Editing a minibinder against a DUF1476 domain-containing protein

A phenylalanine stands out on one helix of the target, an oily ring among glutamates and arginines. The target is a DUF1476 domain-containing protein from Rhodospirillaceae, and the binder is a helical minibinder of 90 residues. Nothing here is tested in the laboratory: all structures and effects on binding are computed.

Target sequence: MSNVFDDRKKAFEAKYQHDEEQRFRLVSHRNHLFGLWAAEALGLTGADAETYARGVVEVELTARGEDAVIGRVLGDLAARGIDIGEGRLRIKLEKCQGQAEARERAHPREPF

Starting binder: MSPEEIREELLRDLDELEEILRESKFSPAERRSGARAIREMRRILENNAGLDDEDFLDFFGYALVLAKVFSRNSPRGMERLLRMVERLIR

In silico complex, binder last:
């Protein structure tokens, strides 16, 4: 049998799950924007740029965190002799975070 | 391969992930979180013949939920999830 305390616990857990899902959607959007910017810096266009950006998004599945995404892009830039350092990559990733947050506010997901 | 055939393969991948999620090593909260993520991924695939960029990013967001659930205790779950994502990206 449920009671008011059980109902409150379920509501809190549902909100927490929704917030976590929203956070992961945000990470995917942020990393995709960052990957598209990096693709442009690498001289990629069209389908090649999109393929690269999706590859940056995929990094998060196995090596979570900003350090992994930045490390991937930093390595790719260095391999092409492009002099954009880690500090500037972090600034760009922060801008991509803001863009992703703005998009999420415009198209919020409903709980449930 | 046609978009419809790819969608059916992705749906089979989700069925396999759902079966892995039933294994006893997951907490009730992990099972609820993973089951919801799979349900939403299935809904996205069933509503679309192909995935546009927004659908892809939404789908991938739920894939990250599953990665969190599987990452500590289910190498098999992670391997299957990665295979599904590779199918989606190609």
């Amino acid at each position: 049998m449920s009671n008011v305390f059980d109902d409150r616990k379920k509501a809190f857990e549902a909100k927490y799950q929704h917030d976590e899902e929203q956070r992961f959607r945000l990470v995917s959007h942020r990393n995709h924007l960052f990957g598209l910017w990096a693709a442009e810096a690498l001289g990629l266009t069209g389908a090649d740029a999109e393929t690269y950006a999706r590859g940056v998004v995929e990094v998060e599945l196995t090596a979570r965190g900003e350090d992994a995404v930045i490390g991937r892009v930093l390595g790719d830039l260095a391999a092409r002799g492009i002099d954009i350092g880690e500090g500037r990559l972090r600034i760009k990733l922060e801008k991509c975070q803001g863009q992703a947050e703005a998009r999420e506010r415009a198209h919020p997901r409903e709980p449930f | 391969m046609s978009p419809e055939e790819i969608r059916e393969e992705l749906l089979r991948d989700l069925d396999e992930l759902e079966e892995i999620l039933r294994e006893s090593k997951f907490s009730p909260a992990e099972r609820r979180s993973g089951a919801r993520a799979i349900r939403e991924m299935r809904r996205i695939l069933e509503n679309n013949a192909g995935l546009d960029d927004e659908d892809f990013l939404d789908f991938f967001g739920y894939a990250l939920v599953l990665a969190k659930v599987f990452s500590r205790n289910s190498p098999r779950g992670m391997e299957r999830l990665l295979r599904m994502v590779e199918r989606l990206i190609r």

The binder's third helix lies across the site, which includes that ring, target Phe24, and its second and fourth helices add contacts. Each variant is made from the baseline, the best design so far, and compared with it. All edits are in the binder.

1. What happens when p.Arg36Trp and p.Asp58Ser are made together? Binder Arg36, in helix 2, forms a salt bridge with target Glu21 and touches Phe112, while binder Asp58, in helix 3, pairs with target Arg25 and Arg109. Result: Predicted binding is reduced, and both edits are dropped. Trp36 rests against target Gln17 and Glu21, and Ser58 hydrogen-bonds to target Arg25. The lost salt bridges are a plausible cause, though this variant cannot separate the two edits.

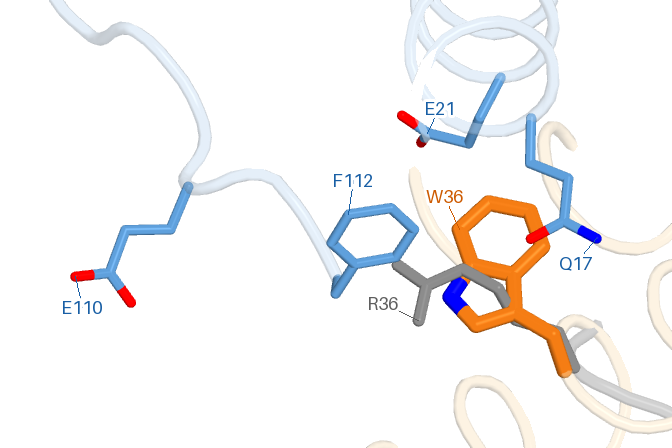
The p.Arg36Trp edit, with the old side chain in gray, the new one in orange, and target Gln17, Glu21, Glu110 and Phe112 in blue. These views use one predicted model apiece and draw its polar contacts as dashes; the discussion ignores those that don't recur across predictions.

2. How does p.Phe56Trp fare? It enlarges a helix 3 ring that lies against target Arg54. Result: Predicted binding is essentially unchanged, so Phe56 stays. The tryptophan keeps the contact with target Arg54 and reaches Val57. There seems to be room for a larger ring, but little reward for it.

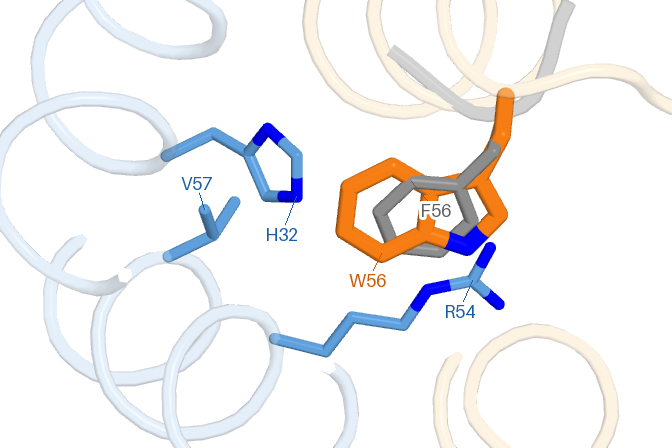
The p.Phe56Trp edit beside target His32, Arg54 and Val57.

3. What does p.Asp58Trp do? It puts a large aromatic in place of the helix 3 acid that pairs with target Arg25 and Arg109. Result: The predicted effect is neutral, and the edit is not kept. Trp58 lies against target Arg25, Arg109 and Pro111, while binder Asp55 picks up a salt bridge to target Arg109. These contacts may offset the ion pairs lost.

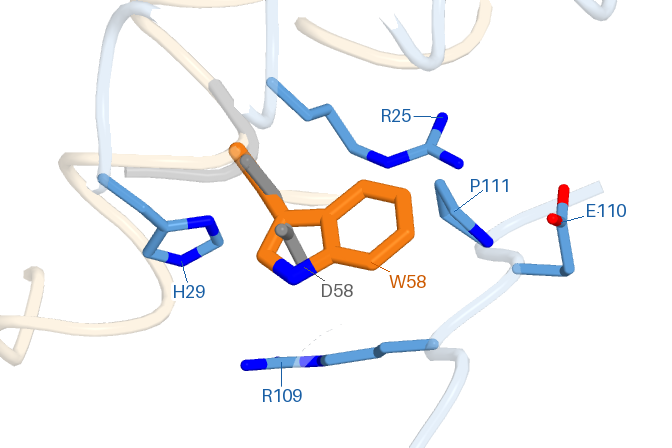
The p.Asp58Trp edit among target Arg25, His29, Arg109, Glu110 and Pro111.

4. Binder Leu64, in helix 3, touches target Phe24, Glu60 and Leu61. What is the effect of p.Leu64Val? Result: The variant is a poorer predicted binder, and Leu64 remains. Valine still meets target Phe24 and Glu60 but no longer Leu61. Its shorter reach probably fills this hydrophobic patch less well, and beta-branched residues are generally less suited to helices.

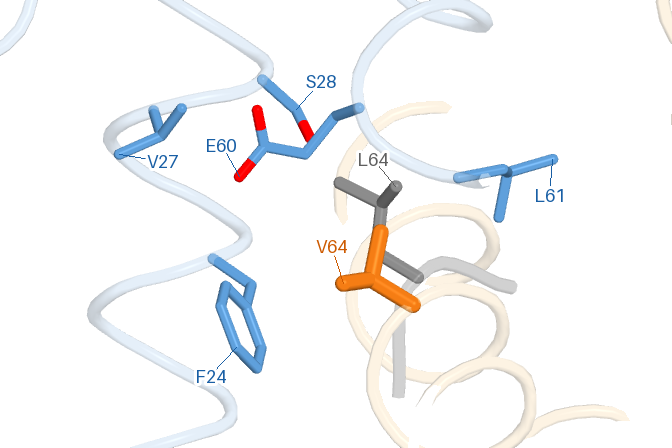
The p.Leu64Val edit with target Phe24, Val27, Ser28, Glu60 and Leu61.

5. What follows from p.Phe60Tyr? It adds a hydroxyl to a helix 3 ring that sits against target Val57, Glu58 and Leu61. Result: The predicted effect is negative, so the baseline stands. Tyr60 retains target Val57 and Leu61 but loses Glu58. A polar tip on a rigid ring may be hard to accommodate beside these hydrophobic side chains.

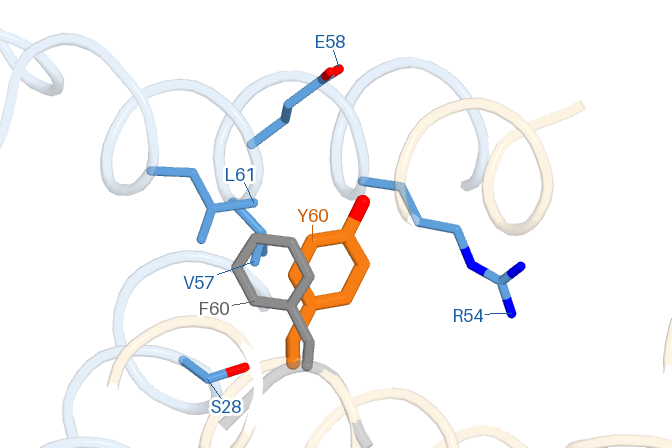
The p.Phe60Tyr edit near target Val57, Glu58 and Leu61.

6. In helix 4, binder Ile89 leans on target Arg54 and Glu58. How does p.Ile89Phe compare? Result: It is expected to bind about as well as the baseline and is set aside. The ring meets the same target residues as the isoleucine, suggesting that extra bulk finds little more to cover here.

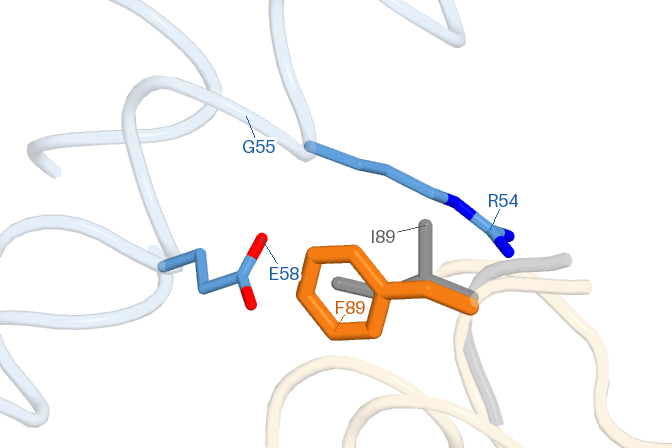
The p.Ile89Phe edit next to target Arg54, Gly55 and Glu58.

7. Binder Leu57, in helix 3, contacts target Ser28, His29 and His32. What does p.Leu57Phe do? Result: This variant is expected to be a much stronger binder and becomes the baseline. Phe57 keeps those contacts and adds target Arg25. Backbone hydrogen bonds also appear, linking binder Leu51 with target Arg54 and binder Glu54 with target Arg25. A broad, flat ring probably fits the histidine-lined surface better than leucine and may help seat its neighbours.

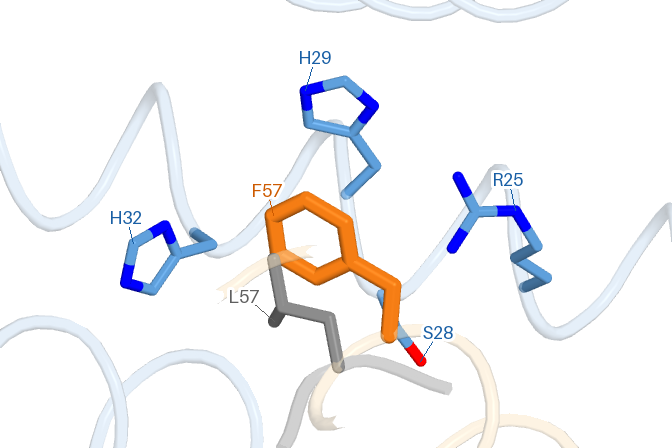
The p.Leu57Phe edit among target Arg25, Ser28, His29 and His32.

8. What is the effect of p.Met41Arg, at a helix 2 position that makes no lasting contact with the target? Result: Predicted binding is sharply reduced, and Met41 stays. The arginine has no stable target partner either, so direct contacts do not explain the loss. Elsewhere, the backbone hydrogen bond between binder Leu51 and target Arg54 disappears. The new charge may disturb the binder's own packing.

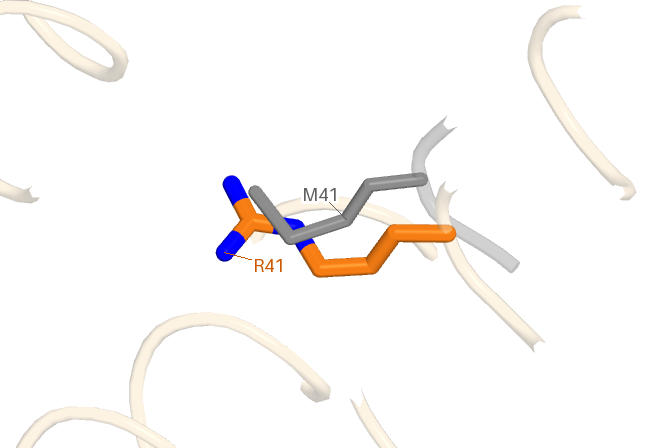
The p.Met41Arg edit, with no target residue near enough to be drawn.

9. How does p.Phe60Met fare? It swaps the helix 3 ring touching target Val57, Glu58 and Leu61 for a flexible chain. Result: Predicted binding is improved, and Met60 joins Phe57 in the baseline. Methionine contacts target Val57 and Leu61 and gives up Glu58. Tyrosine loses that same contact, so it cannot account for their opposite outcomes. More likely, a pliable nonpolar chain conforms to this patch better than either ring.

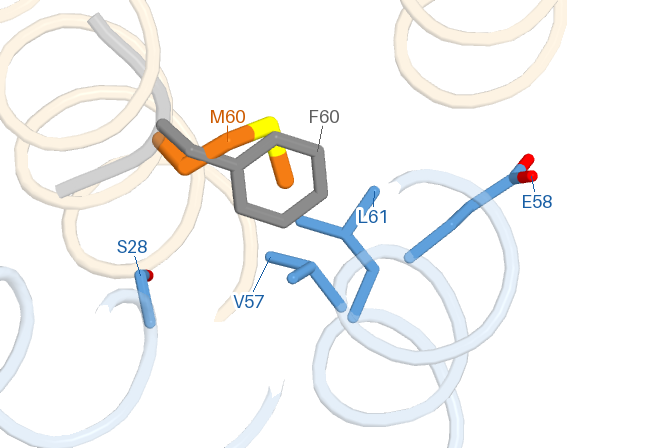
The p.Phe60Met edit with target Ser28, Val57, Glu58 and Leu61.

10. Binder Phe56, in helix 3, now rests on target Arg54 and Val57. What happens with p.Phe56Gly? Result: The variant is a far poorer predicted binder and is discarded. Glycine only grazes target Ser28, and binder Asp53 loses its salt bridge to target Arg54. Since tryptophan is tolerated here, the position appears to need bulk. Glycine may also loosen the helix.

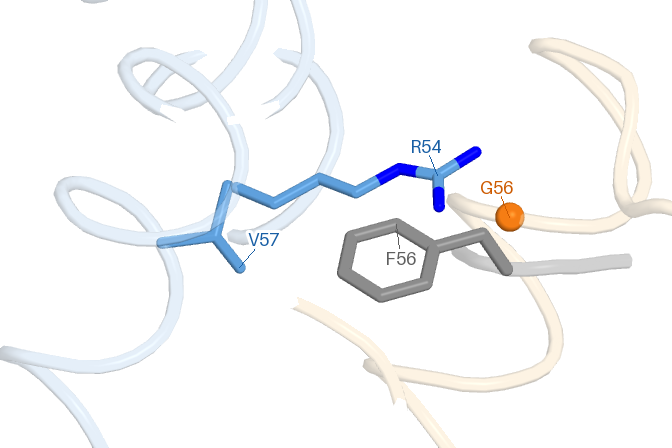
The p.Phe56Gly edit beside target Arg54 and Val57.

11. What follows from p.Phe57Ser? A small polar side chain replaces the helix 3 ring that meets target Arg25, Ser28, His29 and His32. Result: The variant is expected to be a weaker binder, so Phe57 is retained. Serine touches target His29 and makes a backbone hydrogen bond to Ser28, but no longer reaches Arg25 or His32. It is probably too small to cover this surface.

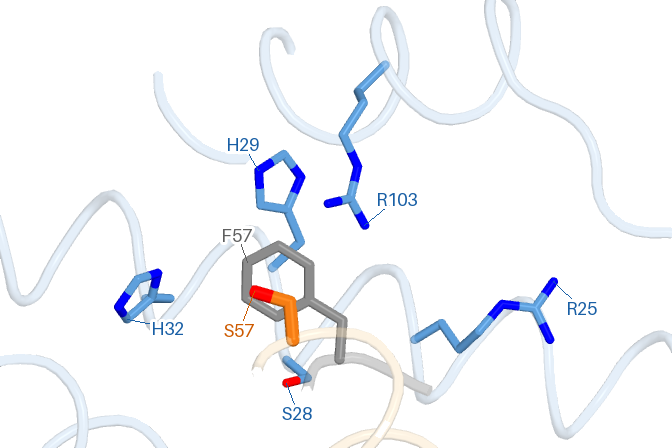
The p.Phe57Ser edit with target Arg25, Ser28, His29, His32 and Arg103.

12. Binder Ala67, in helix 3, just brushes target Leu61. What does p.Ala67Ile change? Result: Predicted binding stays about the same, and the edit is left out. Isoleucine makes fuller contact with target Leu61, but binder Met60 loses its own contact there and binder Val65 parts from target Phe24. Packing seems to be redistributed with no net gain.

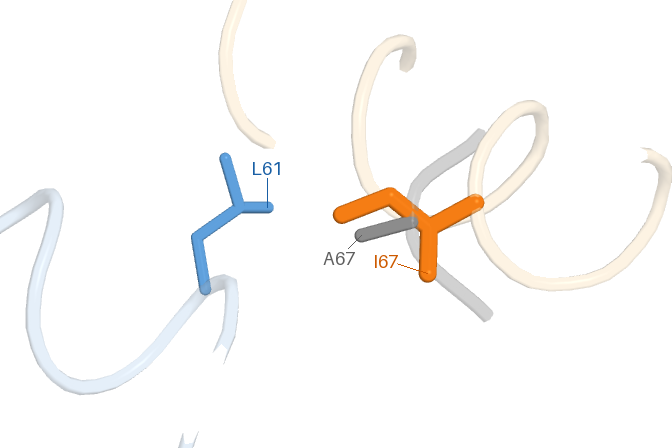
The p.Ala67Ile edit next to target Leu61.

13. What do p.Glu40Lys and p.Ile44Leu do together? Both lie in helix 2, and neither original residue touches the target consistently. Result: The predicted effect is positive, and both edits enter the baseline. Lys40 forms a salt bridge with target Glu21, while Leu44 has no regular target partner. Binder Arg36 gives up its bridge to target Glu21, gaining contact with Glu13 and a hydrogen bond to Gln17. Reversing a charge near an acidic stretch is a plausible reason for the gain, but neither edit is tested alone.

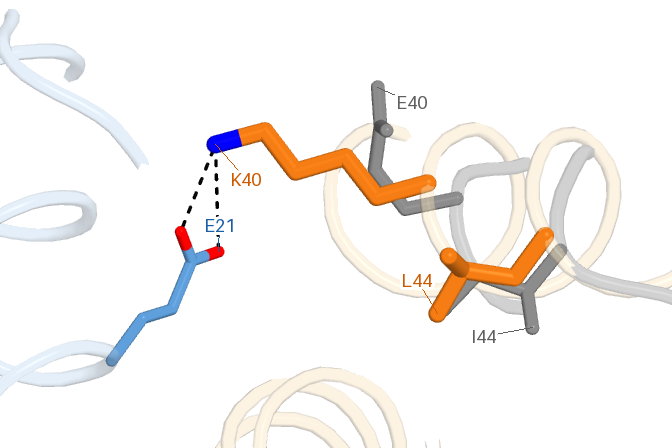
The p.Glu40Lys and p.Ile44Leu edits, shown with target Glu21.

14. How does the pair p.Arg32Gln and p.Asp58Lys fare? Binder Arg32, in helix 2, bridges to target Glu13 near Lys9, and binder Asp58, in helix 3, bridges to target Arg25 and Arg109 near Glu110. Result: Predicted binding is reduced, and neither edit is kept. Gln32 scarcely reaches target Glu13. Lys58 pairs with target Glu110 but brings a positive charge close to Arg25. Lost ion pairs and repulsion could both contribute, and the share of each edit is unknown.

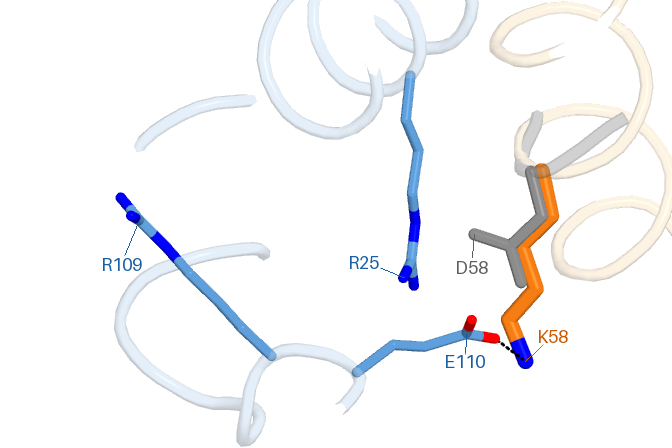
The p.Asp58Lys edit among target Arg25, Arg109 and Glu110.

15. Binder Ser33, in helix 2, hydrogen-bonds to target Gln17. What is the effect of p.Ser33Ala? Result: The variant is a comparable predicted binder, and Ser33 stays. Alanine simply rests against target Gln17, while binder Arg36 regains its salt bridge to target Glu21. The serine's hydrogen bonding may be worth little, or this rearrangement may compensate for it.

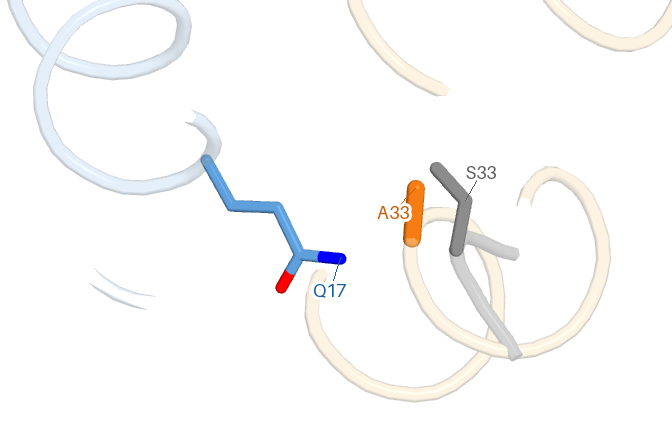
The p.Ser33Ala edit beside target Gln17.

16. What happens with p.Phe57Tyr, which adds a hydroxyl to the helix 3 ring lying on target Arg25, Ser28, His29 and His32? Result: The predicted effect is about neutral, so Phe57 remains. Tyrosine preserves these contacts and adds a hydrogen bond to target His32. Taken with leucine and serine, this suggests that the ring is what matters. The added bond may only repay the cost of taking the hydroxyl out of water.

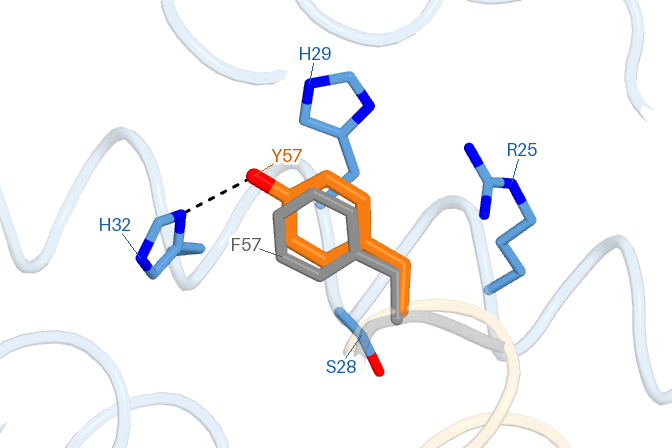
The p.Phe57Tyr edit among target Arg25, Ser28, His29 and His32.

17. Binder Asn73 sits in a loop and has no persistent target contact. What does p.Asn73Tyr do? Result: Predicted binding is effectively unchanged, and the baseline stands. Tyrosine finds no stable partner either, presumably because this position lies outside the interface.

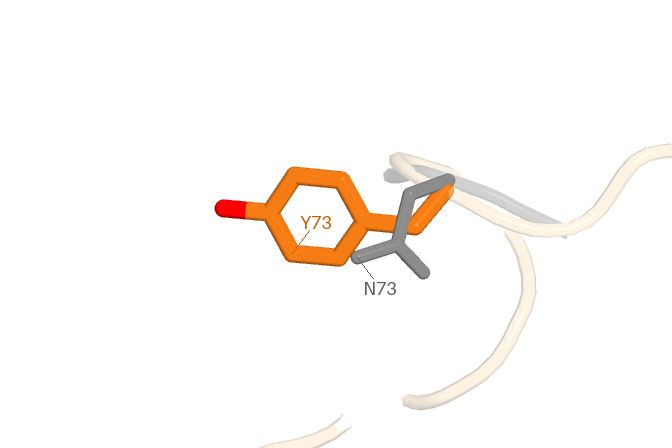
The p.Asn73Tyr edit, with no target residue close enough to show.

18. How does p.Lys68Arg compare? Binder Lys68, in helix 3, forms a salt bridge with target Glu20 and also touches Phe24 and Arg64. Result: The variant is expected to be a similar binder and is not adopted. Arginine keeps the bridge to target Glu20 and loses the other contacts, which suggests that charge counts for more than shape here.

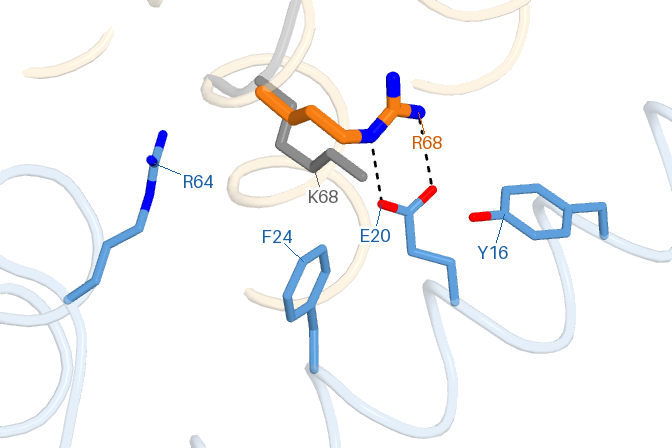
The p.Lys68Arg edit with target Tyr16, Glu20, Phe24 and Arg64.

19. Binder Asp55, in helix 3, pairs with target Arg109. What follows from p.Asp55Gln? Result: Predicted binding is little changed, and Asp55 stays. Glutamine makes no lasting target contact. The lost bridge seems dispensable, perhaps because binder Asp58 also pairs with target Arg109.

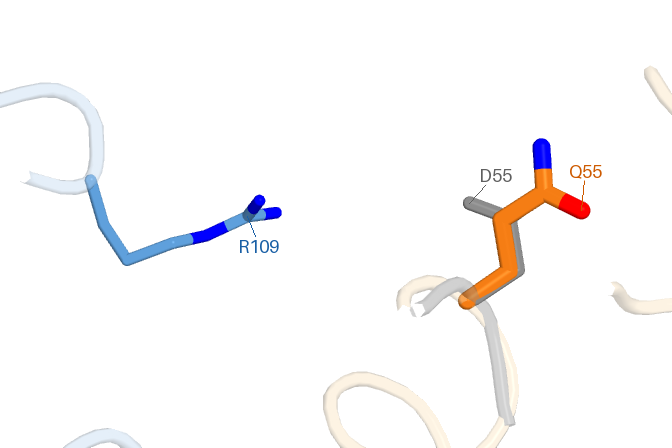
The p.Asp55Gln edit next to target Arg109.

The best design overall is variant 13, which carries p.Glu40Lys, p.Ile44Leu, p.Leu57Phe and p.Phe60Met. It is a far better predicted binder than the starting design, and its interface is modelled with confidence.

Final binder: MSPEEIREELLRDLDELEEILRESKFSPAERRSGARAIRKMRRLLENNAGLDDEDFFDFMGYALVLAKVFSRNSPRGMERLLRMVERLIR

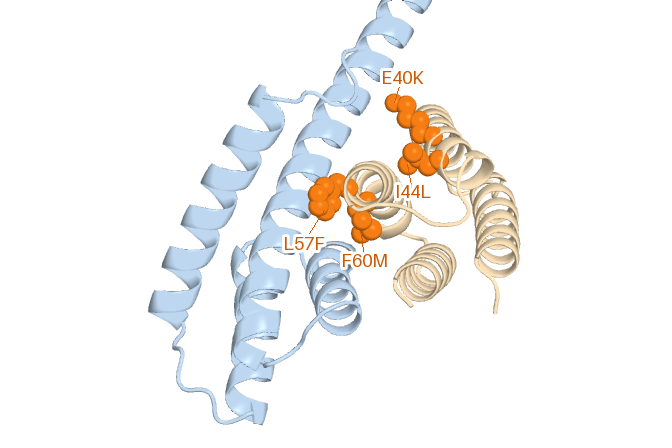
The whole final complex, with the target in pale blue, the binder in pale orange, and side chains that differ from the start as orange spheres.

Against this target, the predictions favor a binder whose third helix presents well-fitted hydrophobic side chains. Binder position 57 does best with an aromatic ring, phenylalanine or tyrosine, against target Arg25, Ser28, His29 and His32. Position 56 suits a large ring over target Arg54 and Val57. At position 60, methionine is preferred to phenylalanine or tyrosine beside target Val57 and Leu61, and at position 64, leucine spans target Phe24 and Leu61 where valine falls short.

Around that core, the predictions favor complementary charge: basic binder residues at 32, 40 and 68 face target Glu13, Glu21 and Glu20, and acidic ones early in helix 3 face the target's arginines. The support for any single pair is limited, since Lys40 arrives together with Leu44, and Asp55 or Asp58 can each be replaced with little predicted cost. Extra bulk at binder positions 67, 73 and 89 brings no predicted gain. The binder changes to avoid are, above all, glycine at 56 and arginine at 41, followed by serine at 57, tyrosine at 60, valine at 64, and the paired edits that remove Asp58 along with Arg32 or Arg36.